# Tuning a nanobody against the helical face of a DUF222 protein

The surface covered by this nanobody lies on the helices of a DUF222 domain-containing protein from Actinomycetes. It combines small and aliphatic side chains with a scattering of acidic, basic and polar ones. All structures and binding effects described here were computed, and experiments would be needed to confirm them.

Target sequence: MTEAIDLALADKTQETPAIEALVGVALTGTDRAFIERCCLKAGSSTSSGAKLLGIAGLCLGHTARRFGRLSPEAIRLARSLAARARLDPSDVSTNAIDGHDDITWILRRARAKWRRGRR

Starting nanobody sequence: QVQLVESGGGLAQAGGSLRLSCAASGRSVSFFAAAWFRQPPGKEREFVAAGVFSSGSTYYADSVKGRFTISRDNAKNTVYLQMNSLKPEDTAVYYCAAILIERDSEFRLKEYWGQGTQVTVSS

Structure prediction before any mutation:
């Protein structure tokens, strides 16, 4: 999986295979930390194109929905990608906005349960 | 507006079969990928099956391999989970998650989740 991302970073014709691989990992992975590492690799690289950057954010949103939590580093990346997408969708595709909205909703919902007390 | 509509859940006997459907309603979308997750009573949500349809790849949790099959019907814009040889341990709320292509913008992928459908398998 990480090899597909590496290929896309070296050769932009490999972006679609990298998107497919990242989506596959996010949907199927049982190890949240590994999924996050793949998303961070794709989403932190200056060599990643706008589609791959946006999909990294989207996949972090999916990961939050699956596991109910994300690492602080992943949350910071998702927020940054969404902000970049709002400023310029050709820099980061708007998929990142959708991903960050999911993360915000999931984490707010978890915090609200905590504040109401557990039964 | 796009919605995922899950159906096909219900009560089954051990050894029986059910087919879950996840239909994308609304025009201008098709499946890029989809997955089924389930949440057994009192347990965390777990992965069941997935397909990345552009590549043709399918994936299954070990607990369902050989018994469950994910498939897609493009004409009906529907993803299926065929569940055979059902066990009481398969009792759960099943969720469809999908990544759809919006047909008016090929680069835009959008994630949707269904509300869940109950599957109960009695011994």
């Amino acid at each position: 999986m990480t090899e597909a991302i590496d290929l896309a970073l070296a050769d932009k014709t490999q972006e679609t295979p990298a998107i497919e691989a990242l989506v596959g990992v996010a949907l199927t992975g049982t190890d949240r930390a590994f999924i996050e590492r793949c998303c961070l690799k794709a989403g932190s690289s200056t060599s990643s194109g706008a589609k791959l950057l946006g999909i990294a954010g989207l996949c972090l949103g999916h990961t939050a929905r699956r596991f109910g939590r994300l690492s602080p580093e992943a949350i910071r990346l998702a927020r940054s990608l969404a902000a970049r997408a709002r400023l310029d969708p050709s820099d980061v595709s708007t998929n990142a906005i959708d991903g960050h909205d999911d993360i915000t909703w999931i984490l707010r919902r978890a915090r609200a349960k905590w504040r109401r007390g557990r039964r | 507006q796009v919605q995922l509509v899950e159906s096909g859940g219900g009560l089954a006997q051990a050894g029986g079969s059910l087919r879950l459907s996840c239909a994308a309603s609304g025009r201008s979308v098709s499946f890029f990928a989809a997955a089924w997750f389930r949440q057994p009573p009192g347990k965390e949500r777990e992965f069941v099956a997935a397909g990345v349809f552009s590549s043709g790849s399918t994936y299954y949790a070990d607990s369902v391999k050989g018994r469950f099959t994910i498939s897609r019907d493009n004409a009906k814009n529907t993803v299926y989970l065929q569940m055979n040889s059902l066990k009481p341990e398969d009792t759960a709320v099943y969720y469809c998650a999908a990544i759809l292509i919006e047909r008016d913008s090929e680069f835009r992928l959008k994630e949707y989740w269904g509300q869940g459908t109950q599957v109960t398998v009695s011994s």

Residues are numbered sequentially along each chain, without an antibody numbering scheme. In the starting model, the binder's CDR1 and CDR2 loops lay along target Glu20 to Thr28, while CDR3 reached Val23, Lys51, Ile55, His62 and the stretch from Thr94 to Asp98. Framework aromatics met target Thr28, His62, Arg65 and Arg66. Each trial made its swaps on the best design so far and was compared with it.

## Trial 1: R108S

Binder Arg108, in CDR3, hydrogen-bonded to target Thr94 and formed a salt bridge with Asp98. Replacing it with serine was predicted to improve binding, and the swap was kept. Ser108 only grazed target Asn95, while binder Phe32 gained contact with target Ile19. The contacts do not readily explain the gain, but arginine's bonds were evidently dispensable.

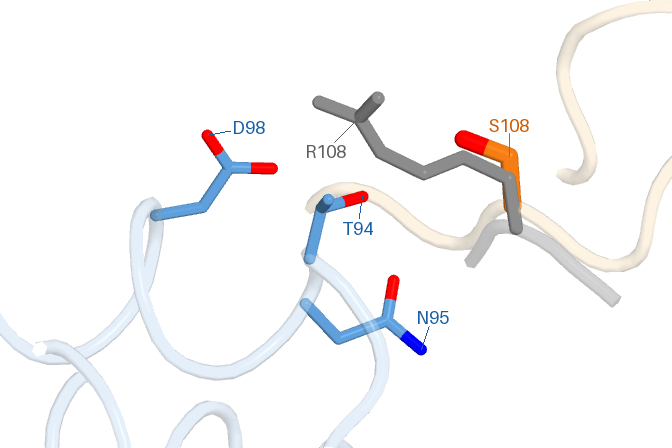
R108S beside target Thr94, Asn95 and Asp98, with the old side chain gray, the new one orange and target residues blue. These views use one predicted model apiece and draw its polar contacts as dashes; the description keeps to bonds found in a majority of the models.

## Trial 2: S54E

In CDR2, binder Ser54 hydrogen-bonded to target Glu20. With glutamate there, predicted affinity fell sharply and the swap was dropped. The complex could no longer be modelled reliably, plausibly because a hydrogen-bond donor had given way to a carboxylate that repelled Glu20.

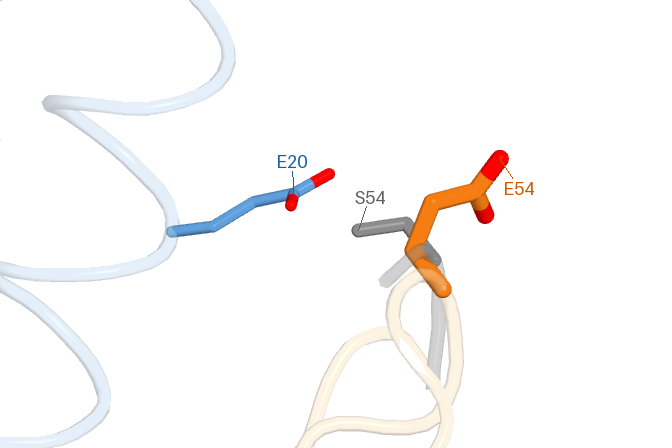
S54E shown with target Glu20.

## Trial 3: A50R+L109S

Binder Ala50, in CDR2, rested against target Leu27. Leu109, in CDR3, lay on target Ile55 and made a backbone hydrogen bond to Asn95. The variant ranked far lower and was discarded. It had no dependable docking position. Arginine may have crowded a tight nonpolar site, or serine may have left Ile55 uncovered; the pair did not separate these effects.

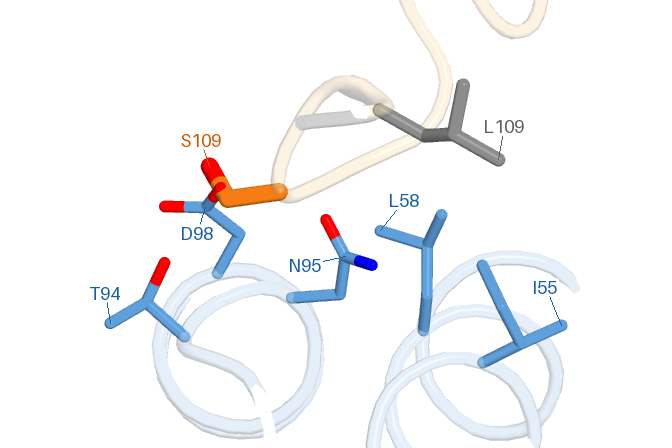
L109S, laid onto the earlier design's pose, with target Ile55, Leu58, Thr94, Asn95 and Asp98.

## Trial 4: S54Y

The binder's Ser54, hydrogen-bond partner of target Glu20, was next changed to tyrosine. This was a much poorer predicted binder, so serine stayed. The placement of the nanobody became uncertain. Tyrosine carries its hydroxyl much farther from the backbone and perhaps could not preserve the bond in this version of the loop.

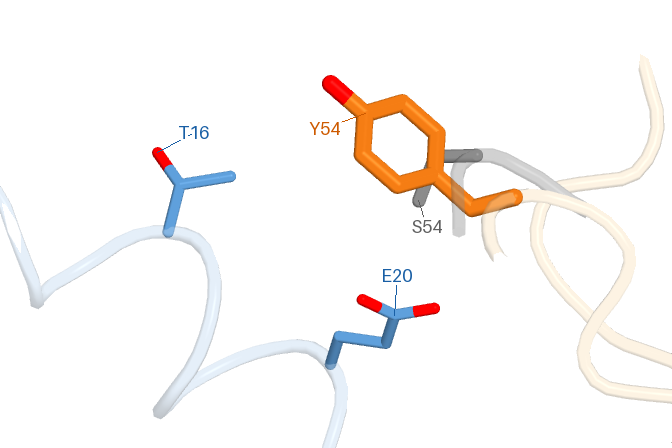
S54Y near target Thr16 and Glu20.

## Trial 5: V52I+S54T

Both CDR2 residues faced target Glu20, Val52 through side-chain packing and Ser54 through its hydrogen bond. The modelled interaction got stronger, and both swaps were carried forward. Binder Ile52 now reached target Val23 and Gly24 as well as Glu20, and Thr54 retained the bond. A little extra hydrocarbon probably filled the space over the target's glycine, although neither swap was tested alone.

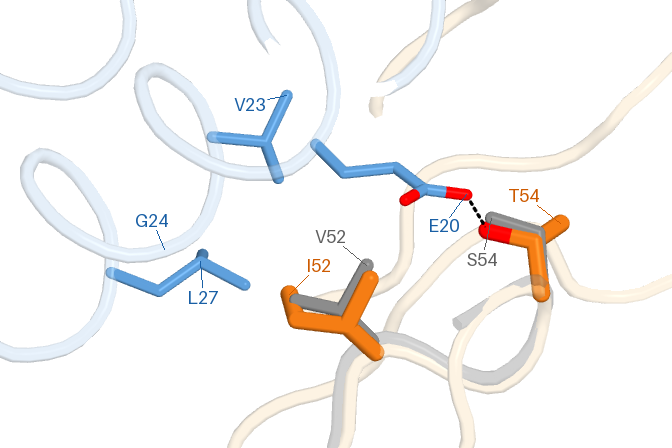
V52I+S54T alongside target Glu20, Val23, Gly24 and Leu27.

## Trial 6: I99N

Binder Ile99, near the start of CDR3, sat against target Val23. Asparagine in its place was predicted to impair binding severely and was rejected. No trustworthy binding geometry emerged. An amide among nonpolar side chains gives up water without finding new partners, which likely explains the loss.

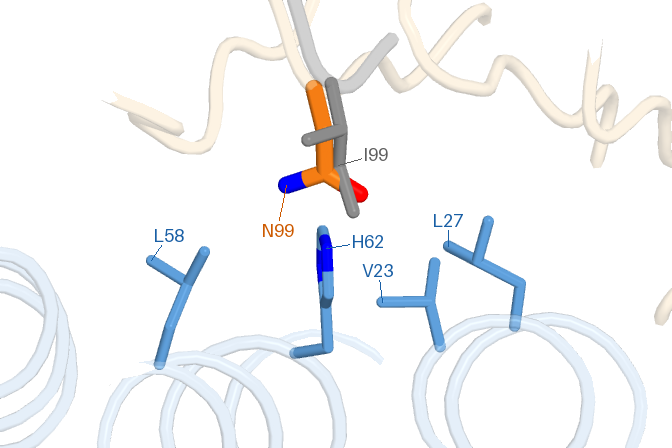
I99N with target Val23, Leu27, Leu58 and His62.

## Trial 7: F32Y

In CDR1, binder Phe32 covered target Ile19, Glu20 and Val23. Adding a hydroxyl left predicted affinity about the same, and the swap was not adopted. Tyr32 held only Val23, and binder Ile52 lost target Gly24. Meanwhile, binder Lys110 met target Asp98 and binder Trp113 met target Arg66, so the gains and losses may have cancelled.

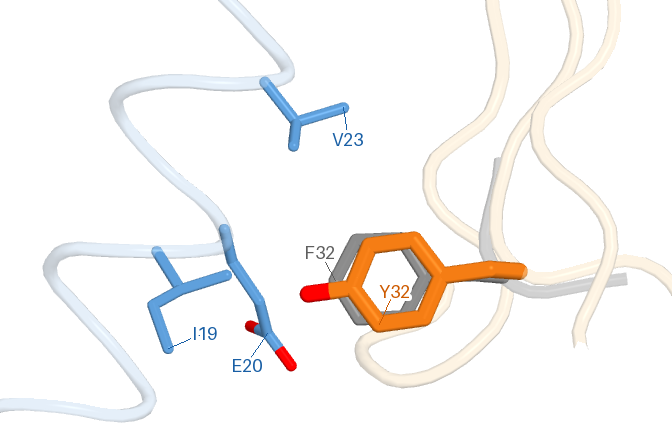
F32Y next to target Ile19, Glu20 and Val23.

## Trial 8: I52T+E111A

Binder Ile52 spanned target Glu20, Val23 and Gly24. Glu111, in CDR3, lay against target His62 and hydrogen-bonded to it, though close to the similarly charged Asp102. Predicted affinity fell steeply, and neither swap was kept.

Binder Thr52 and Ser55 made new hydrogen bonds to target Glu20, and Ile99 reached target Leu27. However, Thr52 no longer covered Val23 or Gly24, and Ala111 only skimmed target Leu58 and His62. Binder Phe37 and Phe47 also lost His62 and Leu27, respectively. The new bonds apparently could not repay these scattered losses.

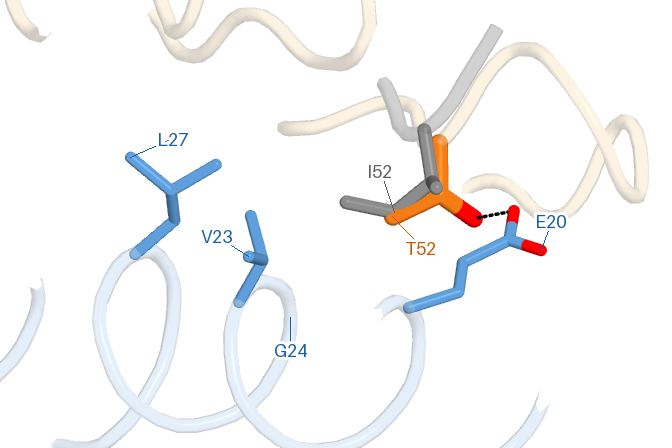
I52T with target Glu20, Val23, Gly24 and Leu27.

## Trial 9: A34N+S108G

Both binder residues were marginal contacts, Ala34 in CDR1 with target Leu27 and Ser108 with target Asn95. The variant ranked lower and was set aside. Asn34 remained at the fringe of Leu27, Gly108 made no lasting contact, and binder Phe32 lost target Ile19. Such small changes leave the cause unclear, though glycine may have loosened CDR3 or asparagine disturbed the nanobody's own packing.

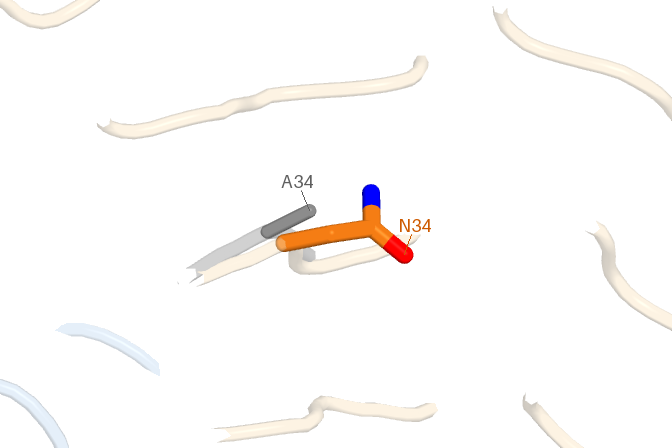
A34N, with no target residue close enough to be drawn.

## Trial 10: Y59F+F107S

Binder Tyr59, in CDR2, leaned on target Thr28, and Phe107, in CDR3, on target Lys51. The modelled interaction was essentially unchanged, so the best design so far stood. Phe59 kept the Thr28 contact, while Ser107 merely brushed Lys51 and Asn95. Unless the swaps offset each other, neither the hydroxyl at 59 nor the ring at 107 contributed much.

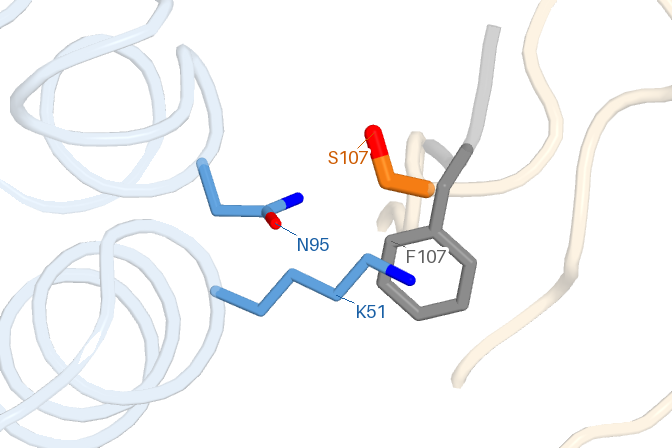
F107S near target Lys51 and Asn95.

## Trial 11: T54Y+S108L

Binder Thr54 supplied the hydrogen bond to target Glu20, and Ser108 lay at the edge of Asn95. This variant ranked about level and was not taken forward. Tyr54 traded the bond for contact with target Thr16, Leu108 lightly touched target Ser93, Thr94 and Asn95, and binder Ile99 lost target Val23. The contrast with trial 4 suggests that tyrosine at 54 depended on context, with Ile52 or Leu108 perhaps compensating.

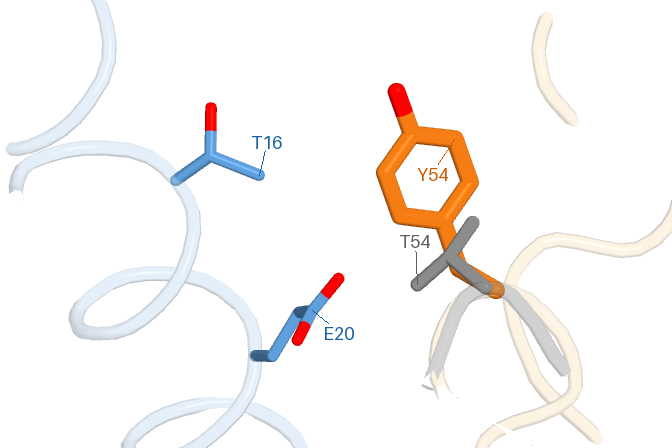
T54Y shown with target Thr16 and Glu20.

## Trial 12: A50K

Binder Ala50, lying against target Leu27, was changed to lysine. The result was a far poorer predicted binder, and alanine remained. As with arginine in trial 3, no reliable complex was obtained. This single swap suggests that the site could not accommodate a long, charged side chain.

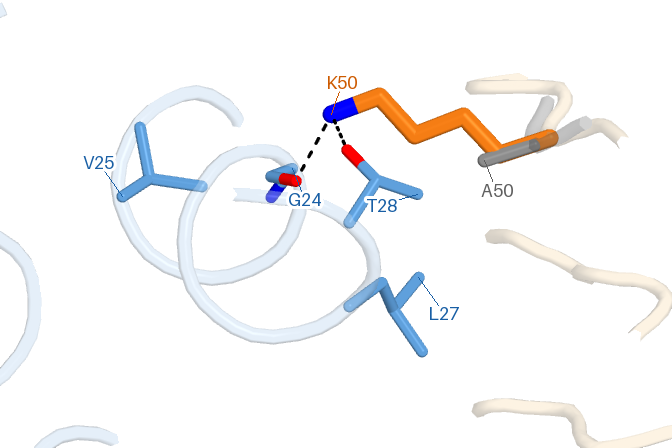
A50K beside target Gly24, Val25, Leu27 and Thr28.

## Trial 13: F32N+E111N

Binder Phe32 lay over target Ile19, Glu20 and Val23, while Glu111 bonded to target His62 near Asp102. Two asparagines were predicted to impair binding greatly and were discarded. The docking was too uncertain to read contacts from. Losing the ring, the carboxylate or both could have been responsible, and any relief of repulsion from Asp102 was insufficient.

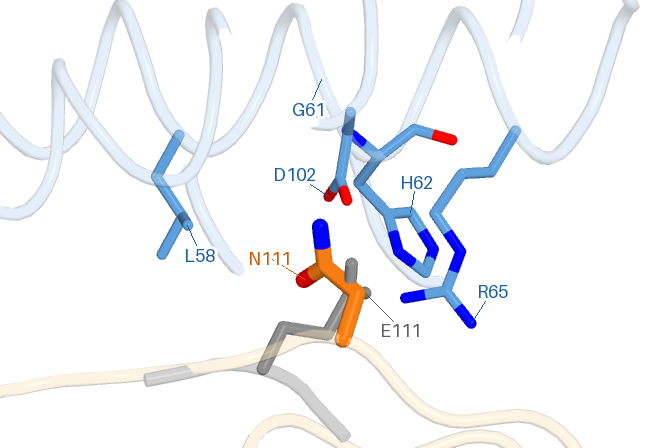
E111N with target Leu58, Gly61, His62, Arg65 and Asp102.

## Trial 14: F32Y+I99F

Binder Phe32 and Ile99 both touched target Val23, with Phe32 also reaching Ile19 and Glu20. Predicted affinity rose, and both swaps entered the best design so far. Phe99 bridged target Val23, Leu27, Leu58 and His62, whereas Tyr32 kept only Val23. Binder Trp113 gained target Arg66, and Ile52 lost Val23.

Because F32Y alone had been neutral on the same design in trial 7, I99F probably supplied the gain. Its larger ring appeared to fill a mostly nonpolar space between helices that isoleucine had only partly occupied.

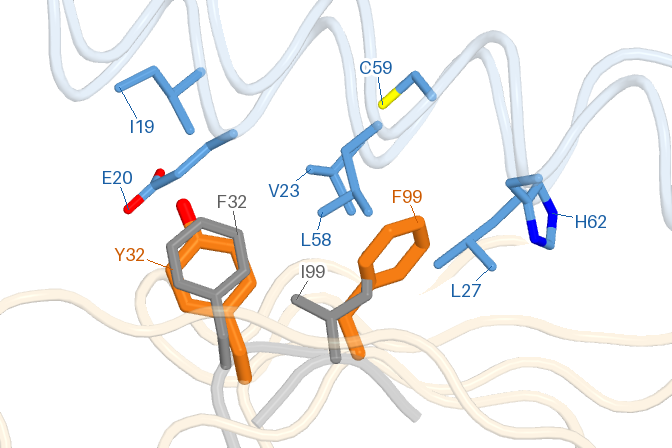
F32Y+I99F among target Ile19, Glu20, Val23, Leu27, Leu58, Cys59 and His62.

## Trial 15: A33R+I52Y

Binder Ala33, in CDR1, just reached target Val23 and Leu27, and Ile52 rested on target Glu20 and Gly24. The modelled interaction got much weaker, and the pair was rejected. The nanobody could not be placed with any certainty. Both replacements were bulky, and either might have pushed it off the closely fitted helix.

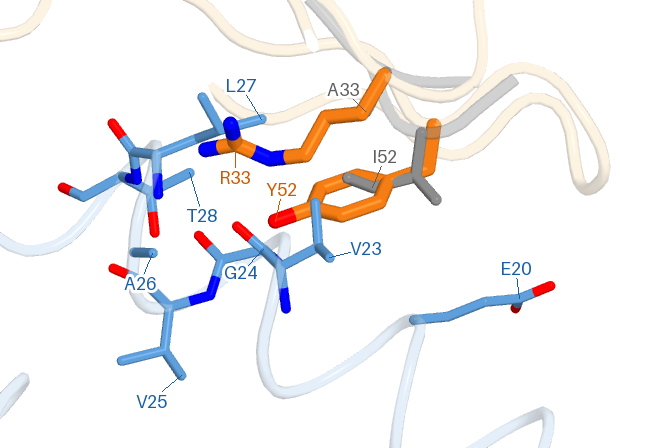
A33R+I52Y, laid onto the earlier design's pose, with target Glu20 and Val23 through Thr28.

## Trial 16: A33N+Y59W

Binder Ala33 bordered target Val23 and Leu27, while Tyr59 contacted target Thr28. This combination ranked far lower and was dropped. It yielded no credible arrangement of the complex. An amide beside nonpolar residues or an oversized ring at Thr28 could each account for that.

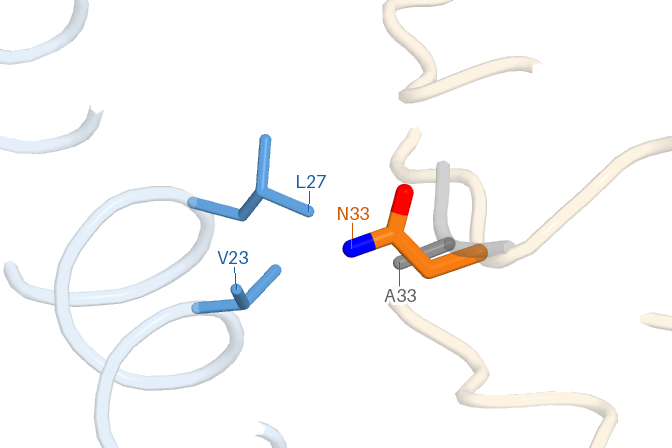
A33N near target Val23 and Leu27.

## Trial 17: Y32N+S55D

Binder Tyr32 lay on target Val23, and Ser55, in CDR2, made glancing contact with target Glu20. Predicted affinity fell a long way, so neither swap was retained. The binding mode was again unresolved. The pair removed an aromatic contact, as in trial 13, and put an acid near Glu20, as in trial 2; either may have been costly.

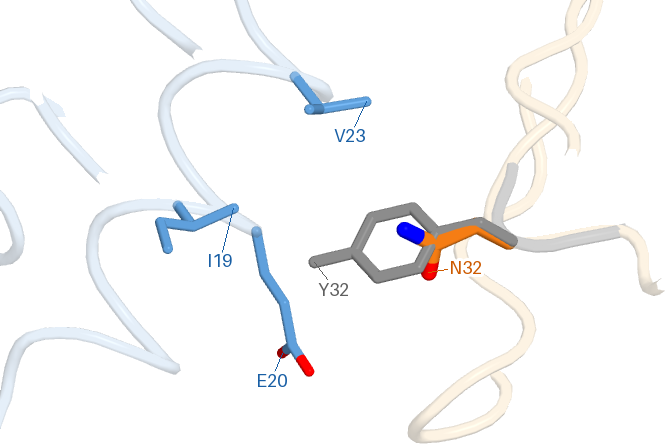
Y32N, laid onto the earlier design's pose, with target Ile19, Glu20 and Val23.

## Trial 18: S108K+E111D

Binder Ser108 by now had no persistent target contact, while Glu111 still lay against and bonded to target His62, near Asp102. The variant was a better predicted binder, and both swaps were kept.

Lys108 hydrogen-bonded to the side chain and backbone of target Thr94 and formed a salt bridge with Asp98. Asp111 preserved the His62 contacts and, though still near Asp102, added packing, a backbone hydrogen bond and a salt bridge with target Arg65. Binder Phe107 gained a backbone bond to target Asn95, and Ile52 regained Val23. Better charge pairing probably helped, but neither swap can be credited alone, especially as arginine at 108 had made similar bonds without benefit.

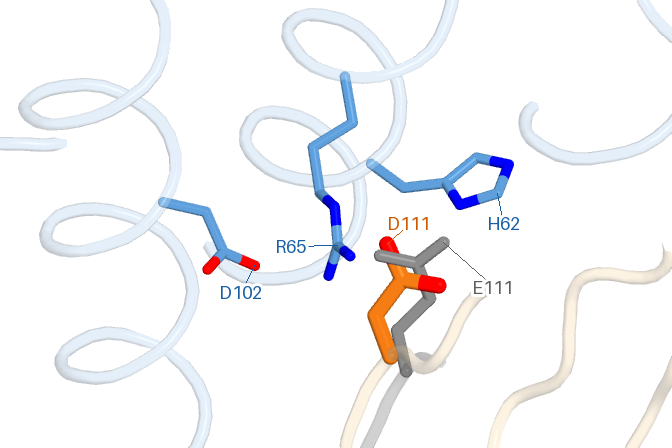
E111D beside target His62, Arg65 and Asp102.

## The final design and what the target wants

The design from trial 18 was the best overall. It ranked far higher than the start, had a confidently modelled interface, and carried F32Y+V52I+S54T+I99F+R108K+E111D.

Final nanobody sequence: QVQLVESGGGLAQAGGSLRLSCAASGRSVSFYAAAWFRQPPGKEREFVAAGIFTSGSTYYADSVKGRFTISRDNAKNTVYLQMNSLKPEDTAVYYCAAFLIERDSEFKLKDYWGQGTQVTVSS

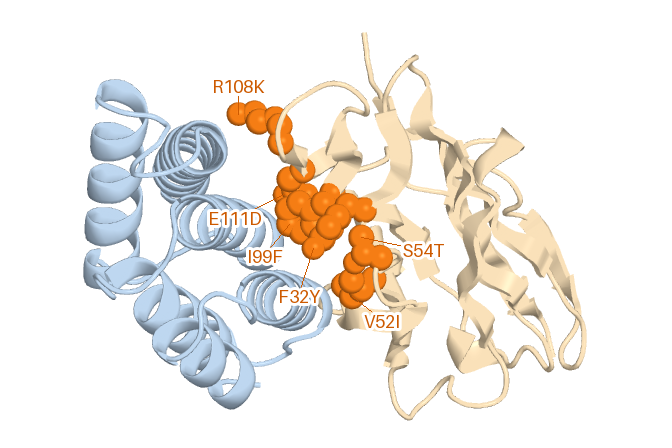
The whole final complex, with the target pale blue, the binder pale orange and side chains that differ from the start as orange spheres.

The predictions favor close nonpolar coverage of target Val23, Leu27 and Leu58. On the binder, that meant phenylalanine at 99, an aromatic ring at 32, isoleucine at 52 and alanine retained at 33 and 50. Binder Leu109 covered target Ile55 and Leu58, though it was never changed alone. The framework's Phe37, Phe47 and Trp113 were steady parts of the interface but went untested.

Around this core, the predictions favor matched polar partners: a small hydroxyl at binder position 54 for target Glu20, and an acid at 111 for target His62 and Arg65. The best combination paired Asp111 with Lys108, which faced target Thr94 and Asp98. Positions 107 and 108 appeared comparatively forgiving, and 59 accepted tyrosine or phenylalanine.

The clearest things to avoid, each shown by a single swap, were a long charged side chain at 50, an acid at 54 and a polar amide at 99. Paired swaps also cautioned against asparagine at 32, larger residues at 33, threonine or tyrosine at 52 and loss of the acid at 111.